# A nanobody against a HEPN domain-containing protein

The surface this nanobody covers is mostly helical and rich in acidic side chains, with a tryptophan in an adjoining loop. It belongs to a HEPN domain-containing protein from unclassified Acidobacteriota.

Target sequence: MAKTKKQRVAEARDHLSRAQQQCDQAATDAWEPAEPADCVTKCFYAFENAVVAAAVGVGIAWTKNHVEKARLAKRLFDENKVRTDVSSNLTWLNPVRKDISYGEPGEELANVDLEDLVSDLEAFINEVEELLVSIEEG

Starting nanobody: QVQLVESGGALVQPGGSLRLSCAASGFTFPITAMRWYRQAPGKEREWVAGMFSRSGVTSYEDSVKGRFTISRDDARNTVYLQMNSLKPEDTAVYYCNVRSGTDYWGQGTQVTVSS

Co-folded model of the target and the binder:
């Protein structure tokens, strides 16, 4: 049975809420990071959850694969569903996140500007919120 | 054309207060983070305060916590730094920085705290 617009938006908002929670957690640590690895990891997953929220909202299928979520971000941008192409963020951060998860954060973590990363994430979450509002009203 | 213009710097006595302003114009992308830095003579520029636009989360360098407050007025597209209980060591040129796709810097405004 195909999902209704109302069902898609409700599901999308659950994903976006998770992205917002992860973003808020990262934001509290980004200025004077006690846990920079955790901040990067939260931002990475928040970007992914926001991408999934947009995809669900517009009726595009998604998978749990990190590479496929980056491809999905590119598709959403190319199809004018979002204004920002965050596929590069996901592609760039995925190996950094992977190194963290193996307990081997390298010099790449020190090169991540956490304040800029959180601000870019906040901007993208705003774009997805605007998209979902637009779908609800249309 | 993108512009950031700081103002409000002055000579004040220790214990005094100042409010710095940073008027932003010409941005095509939203401002997503706002910051104040300062640079005292012979020292490197140091971060003072920051704010994320969406969450409103702020943070402050330890030596200014409780004395300085970053804020904004979206209607005027302006970022503020309220500085209370000023000390001679707060003497510096204060710089506004905002992120809007990339970082932008203002020209600086001089704050001098002296008897």
């Amino acid at each position: 049975m195909a999902k209704t617009k109302k069902q898609r938006v409700a599901e999308a908002r659950d994903h976006l809420s998770r992205a917002q929670q992860q973003c808020d957690q990262a934001a509290t640590d980004a200025w004077e990071p006690a846990e920079p690895a955790d901040c990067v990891t939260k931002c990475f997953y928040a970007f992914e959850n926001a991408v999934v929220a947009a995809a669900v909202g517009v009726g595009i299928a998604w998978t749990k694969n990190h590479v496929e979520k980056a491809r999905l971000a590119k598709r959403l941008f190319d199809e004018n569903k979002v204004r920002t192409d965050v596929s590069s963020n996901l592609t760039w951060l995925n190996p950094v996140r992977k190194d963290i998860s193996y307990g081997e954060p390298g010099e790449e973590l020190a090169n991540v500007d956490l304040e800029d990363l959180v601000s870019d994430l906040e901007a993208f979450i705003n774009e997805v919120e605007e998209l979902l509002v637009s779908i609800e009203e249309g | 054309q993108v512009q950031l213009v700081e103002s409000g710097g002055a000579l004040v006595q220790p214990g005094g207060s100042l409010r710095l302003s940073c008027a932003a114009s010409g941005f095509t992308f939203p401002i997503t983070a706002m910051r104040w830095y300062r640079q005292a003579p012979g020292k490197e520029r140091e971060w003072v305060a920051g704010m994320f636009s969406r969450s409103g989360v702020t943070s402050y360098e330890d030596s200014v916590k409780g004395r300085f407050t970053i804020s904004r007025d979206d209607a005027r597209n302006t970022v503020y730094l309220q500085m209370n209980s000023l000390k001679p060591e707060d003497t510096a040129v204060y710089y506004c920085n905002v992120r809007s796709g990339t970082d932008y810097w203002g020209q600086g405004t001089q704050v001098t705290v002296s008897s």

Numbering is sequential along each chain, with no antibody scheme applied. All structures and binding outcomes here come from computed predictions of the interface, not from measurement. Each design mutates the nanobody and is compared with the parent sequence, meaning the best one so far.

## CDR3 and the edges of the site

S59N changes a CDR2 serine that rests against target W31. Versus the parent sequence, this variant is probably an equally good binder, and the serine stays. Asparagine keeps the contact and adds a hydrogen bond to the backbone of target E32, with no apparent benefit.

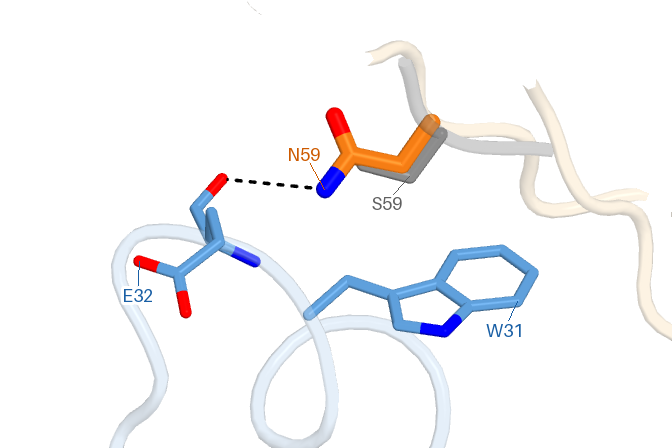
S59N beside target W31 and E32, with the old side chain in gray, the new one in orange and target residues in blue. Throughout, dashed lines are the polar contacts of just the one model drawn; only those that persist from model to model count as bonds in the text.

R99M replaces a CDR3 arginine that forms salt bridges with target D116 and D120 and packs against D116 and S119. The variant should bind far less tightly than the parent sequence and is dropped. The model cannot place it confidently. Methionine is long but uncharged, so the missing salt bridges are a plausible cause.

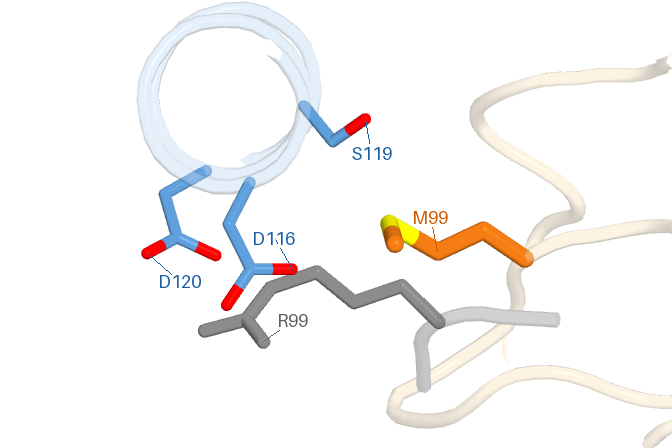
R99M with target D116, S119 and D120.

D103N alters a CDR3 aspartate lying close to another negative charge, target D116. From what the model says, it likely enhances binding, and it joins the parent sequence. Asparagine hydrogen-bonds to D116, and the backbone of binder A33 gains a bond to target S119. The gain presumably comes from turning repulsion into attraction with little change in shape.

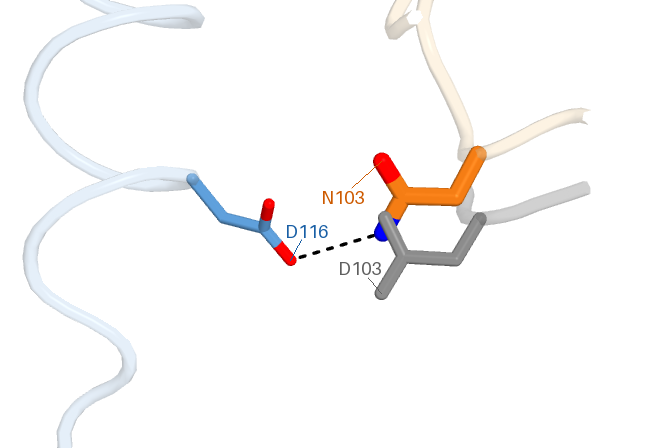
D103N next to target D116.

F29Y adds a hydroxyl to a CDR1 phenylalanine that has no steady contact with the target. This variant is probably a stronger binder than the parent sequence, so it is carried forward. Tyrosine hydrogen-bonds to target T84 and E127 and lies against A123, suggesting that the hydroxyl gives the ring polar partners to settle against.

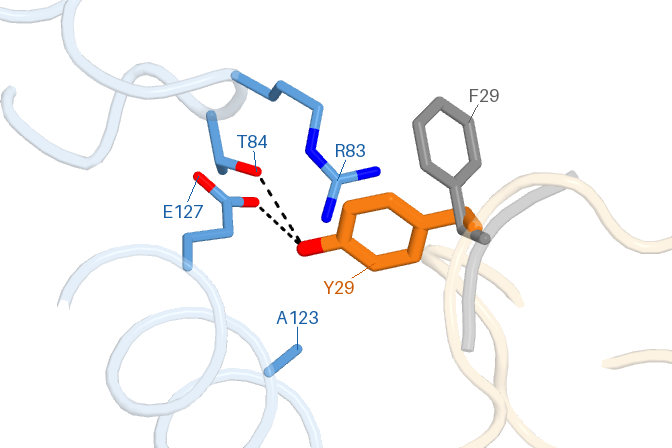
F29Y with target R83, T84, A123 and E127.

R99F puts an aromatic ring in place of the arginine that bridges target D116 and D120. The variant should bind much less tightly than the parent sequence and is discarded. Phenylalanine still touches target D116 and S119, but the salt bridges vanish, and binder Y29, T32 and A33 lose hydrogen bonds. Packing alone seems a poor substitute for charge here.

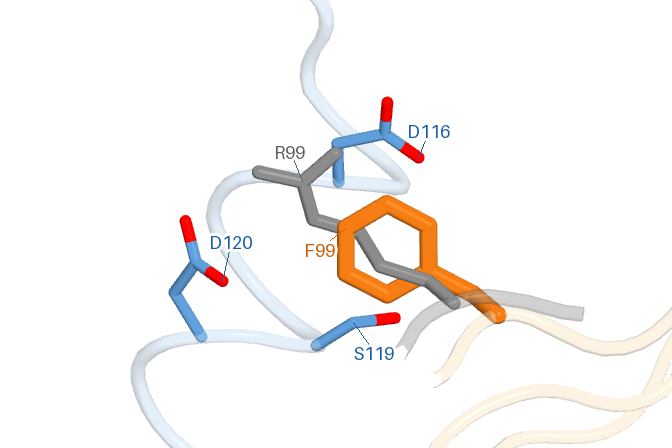
R99F with target D116, S119 and D120.

R99S swaps the same salt-bridging arginine for a small polar residue. The model indicates that it likely diminishes binding greatly, so R99 stays. Serine only grazes target S119, apparently too short to reach the aspartates. New contacts from binder Y29, S55 and V57 do not compensate.

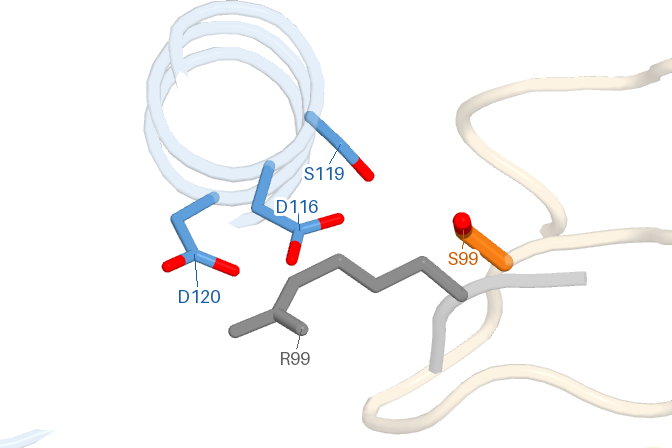
R99S with target D116, S119 and D120.

## CDR1 and CDR2 along the helices

A33D changes a CDR1 alanine whose backbone hydrogen-bonds to target S119. The variant is probably about as good a binder as the parent sequence, which remains unchanged. Aspartate also bonds to S119. Elsewhere, binder Y29 trades target T84 and A123 for R83, S55 gains target D24, and T32 loses a hydrogen bond, changes that may roughly cancel.

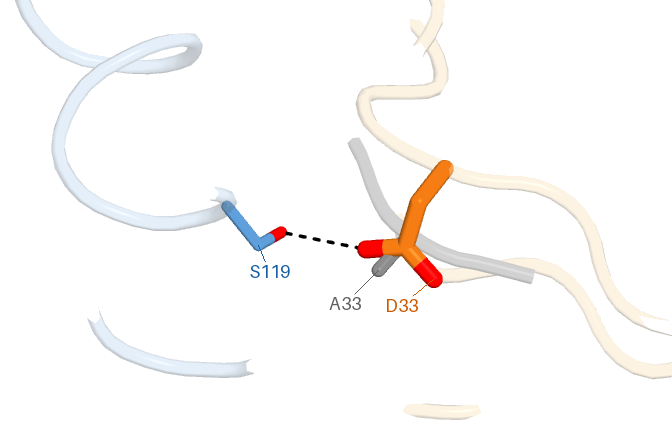
A33D beside target S119.

T32A/S59W changes two loops. Binder T32 hydrogen-bonds to the side chain and backbone of target S119 and packs against S119, E122 and A123, while binder S59 touches target W31. The variant should bind far less tightly than the parent sequence and is set aside. Alanine merely touches S119, and the new tryptophan reaches only W31. Losing threonine's hydroxyl is a reasonable suspect, though the added bulk could also contribute.

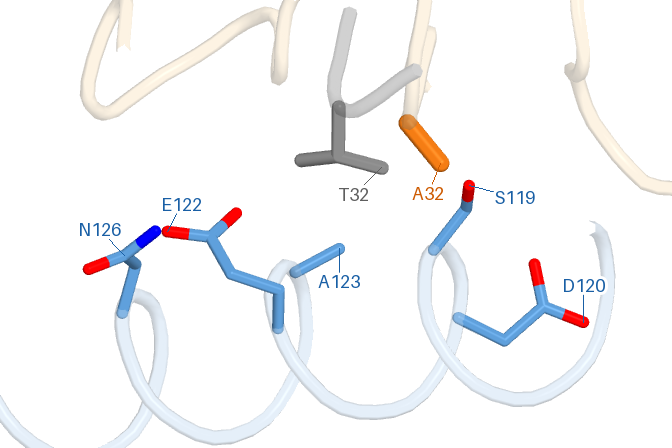
T32A with target S119, D120, E122, A123 and N126.

R54H replaces a CDR2 arginine that hydrogen-bonds to target Q20 and N126, packs against Q20, E122 and I125, and bonds to E122 through its backbone. According to the model, it likely diminishes binding, and arginine is retained. Histidine holds on to Q20 and E122 but misses I125 and N126, so reach appears to matter.

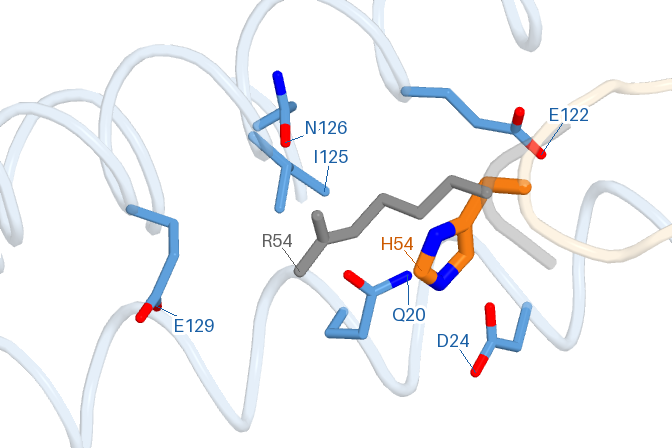
R54H with target Q20, E122, I125 and N126.

R54V/S55H changes that arginine, with its bonds to target Q20 and N126, and the neighboring serine, whose backbone and side chain both bond to target E122. Versus the parent sequence, this is probably a much weaker binder, and neither mutation is kept. Valine only touches E122, while histidine bonds to target Q20 and D24. Binder positions 53 to 55 all lose their hydrogen bonds to E122, which may explain the decline.

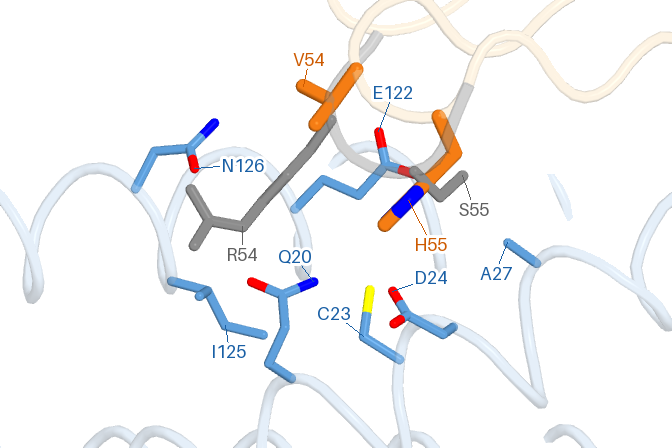
R54V/S55H with target Q20, D24, A27, E122 and N126.

T32N/S55N exchanges two hydroxyl-bearing residues, bonded to target S119 and E122 respectively, for amides. The variant should bind much less tightly than the parent sequence and is dropped. Binder N32 touches target S119 and A123 without hydrogen bonding, and N55 bonds to target D24 instead of E122. Binder R54 gains a salt bridge to D24, to no avail. One or both sites seem to need a particular geometry as well as polarity.

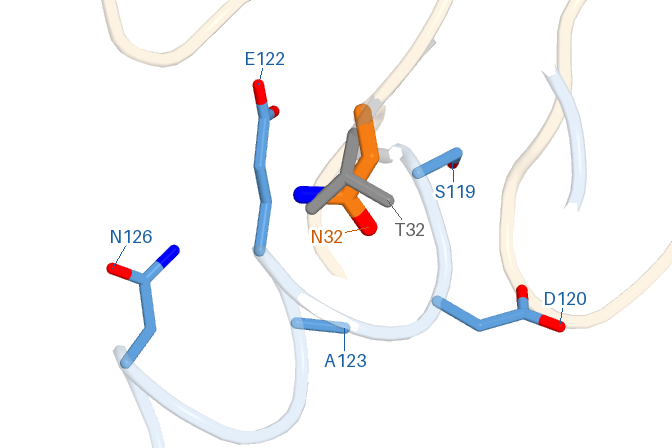
T32N with target S119, E122 and A123.

## The acidic patch and its neighbors

R99Y offers a ring with a hydroxyl in place of the arginine paired with target D116 and D120. The model suggests that it likely diminishes binding, so it is not kept. Tyrosine packs against target D116, S119 and D120 and hydrogen-bonds to D120. That bond may be why the predicted loss is milder than with methionine, phenylalanine or serine.

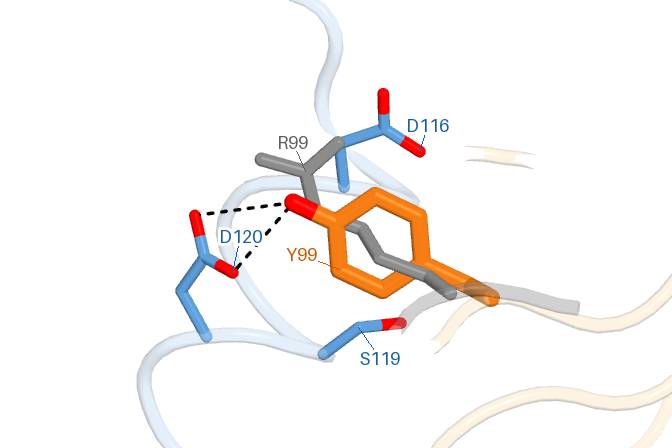
R99Y with target D116, S119 and D120.

P30S/A33L alters CDR1, where the proline just brushes target R83 and the alanine's backbone bonds to target S119. This variant is probably a far stronger binder than the parent sequence, and both mutations are carried forward. Serine hydrogen-bonds to target N126, and leucine packs against target W31, E115 and S119, although binder Y29 loses target T84 and A123. Leucine may fill space that alanine leaves empty, and serine may let the loop adjust, but their contributions cannot be separated.

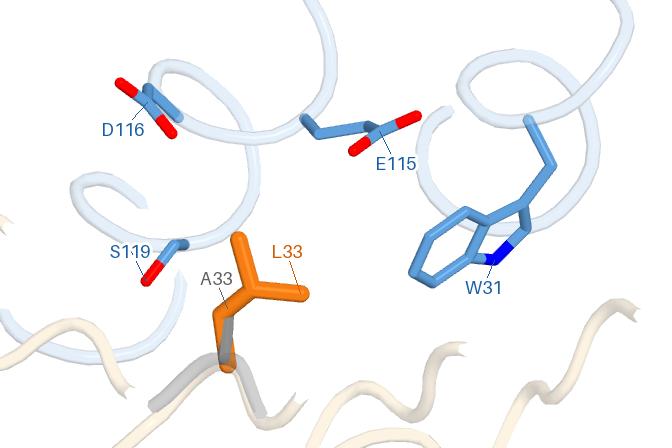
A33L with target W31, E115, D116 and S119.

S55Q/R99K lengthens the serine bonded to target E122 and substitutes lysine for the arginine paired with target D116 and D120. The variant should bind far less tightly than the parent sequence and is discarded. Lysine keeps the salt bridges, but glutamine bonds to target D24 instead of E122, and binder F52 loses contact with target S119 and E122. A disturbed CDR2 could be responsible, so this design cannot tell us whether lysine alone would serve.

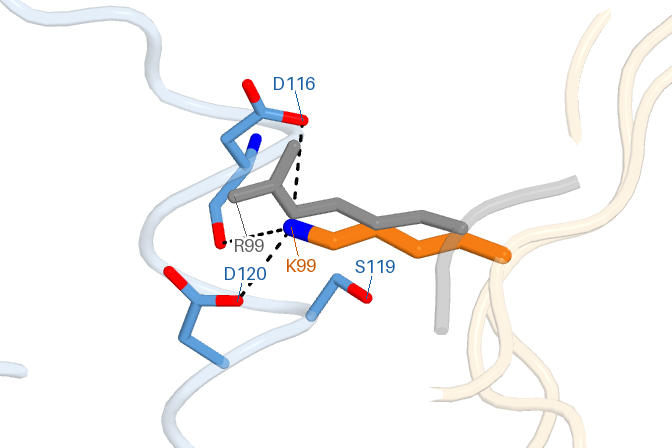
R99K with target D116, S119 and D120.

R54F places a nonpolar ring where arginine hydrogen-bonds to target Q20 and N126. From what the model says, it likely diminishes binding sharply, so R54 remains. Phenylalanine keeps the backbone bond to target E122 and touches E122 and N126, but its side chain cannot make those hydrogen bonds. Binder S30 also loses its bond to N126. Since histidine keeps Q20 and is predicted to cost less, polarity seems to matter alongside reach.

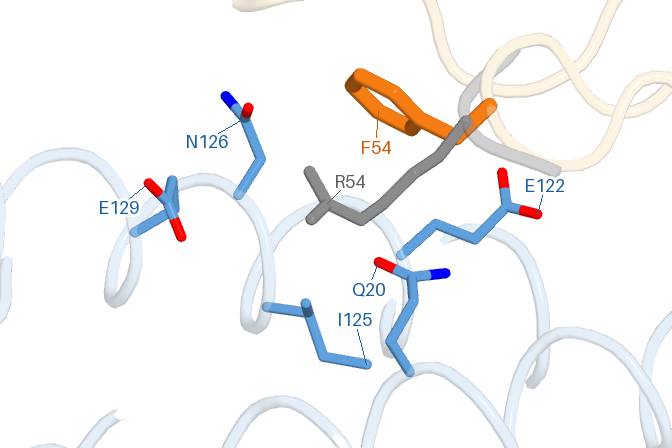
R54F with target Q20, E122, I125 and N126.

R99Y/N103R moves the positive charge along CDR3, replacing the arginine that bridges target D116 and D120 and the asparagine bonded to D116. Versus the parent sequence, this is probably the weaker binder, and it is set aside. Binder R103 forms salt bridges with target D113 and D116, while Y99 again hydrogen-bonds to D120. Charge at the new position apparently cannot make up for its removal from 99.

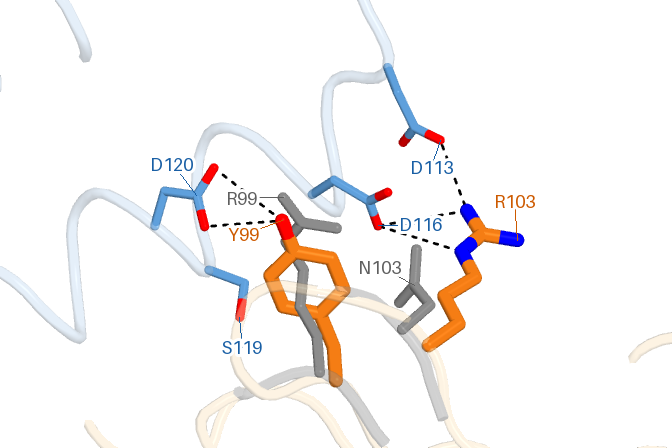
R99Y/N103R with target D113, D116, S119 and D120.

## CDR2 and the target's tryptophan

V57Y/S59V enlarges two CDR2 residues that touch target A27 and W31, respectively. The variant should bind less tightly than the parent sequence and is not adopted. Tyrosine spreads across target A27, T28 and W31, and valine still meets W31. The contacts do not explain the predicted loss.

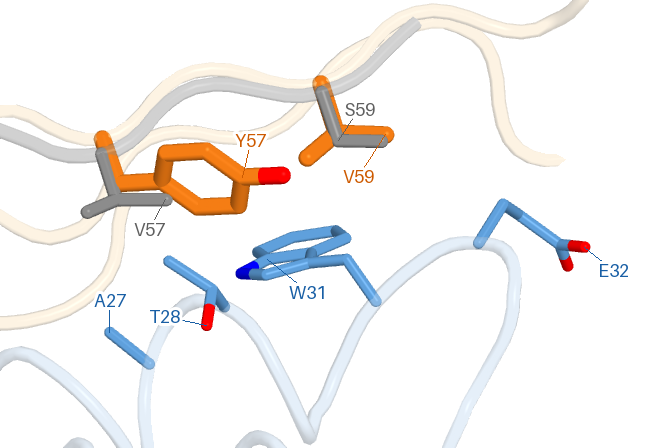
V57Y/S59V with target A27, T28, W31 and E32.

G50Y/F52V changes a CDR2 glycine that only skims target W31 and a phenylalanine nestled among target A27, A30, W31, E115, V118, S119 and E122. The model indicates that the pair likely diminishes binding severely, and it is dropped. No reliable bound arrangement emerges. Valine may leave the pocket underfilled, tyrosine may crowd W31, or both.

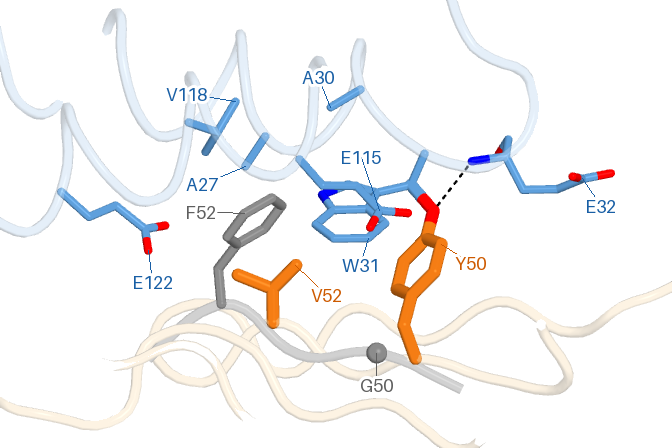
G50Y/F52V with target A27, A30, W31, E115, V118 and E122.

## What this target wants

The best design overall carries F29Y/P30S/A33L/D103N. It has a confidently modelled interface and is predicted to bind far better than the starting nanobody.

Final nanobody: QVQLVESGGALVQPGGSLRLSCAASGFTYSITLMRWYRQAPGKEREWVAGMFSRSGVTSYEDSVKGRFTISRDDARNTVYLQMNSLKPEDTAVYYCNVRSGTNYWGQGTQVTVSS

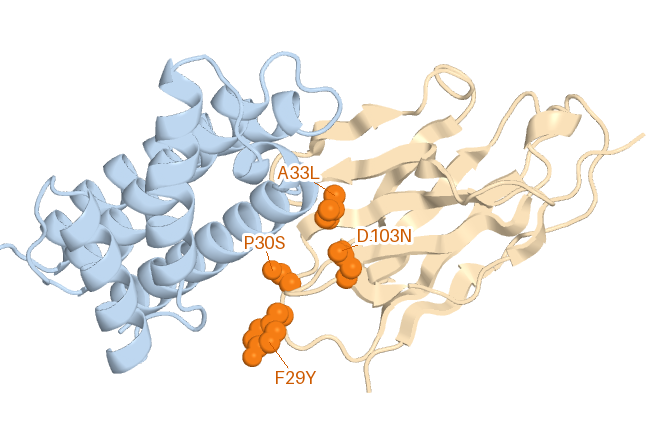
The final complex, with the target in pale blue, the binder in pale orange and side chains that differ from the start as orange spheres.

For the acidic patch, the predictions favor arginine at binder position 99, facing target D116 and D120, with neutral asparagine nearby at 103. Binder R35, never mutated, pairs with target E115 and D116.

Along the helices, they favor the long, polar arginine at binder position 54, reaching target Q20 and N126. Small hydroxyl-bearing residues are retained at 32 and 55, bonded to target S119 and E122, although these were only changed in pairs.

Around target W31, the favored design packs binder F52 and L33, with leucine arriving together with the S30 that bonds to target N126. Tyrosine is preferred to phenylalanine at binder position 29, though it ends up resting on target R83 without its earlier hydrogen bonds.

The predictions argue against uncharged residues at binder position 99, shorter or nonpolar ones at 54, and a negative charge at 103. They also disfavor the combinations that add bulk at 50, 57 or 59, or that draw position 55 from target E122 toward D24. Extra contacts seem to help little when these anchors are given up.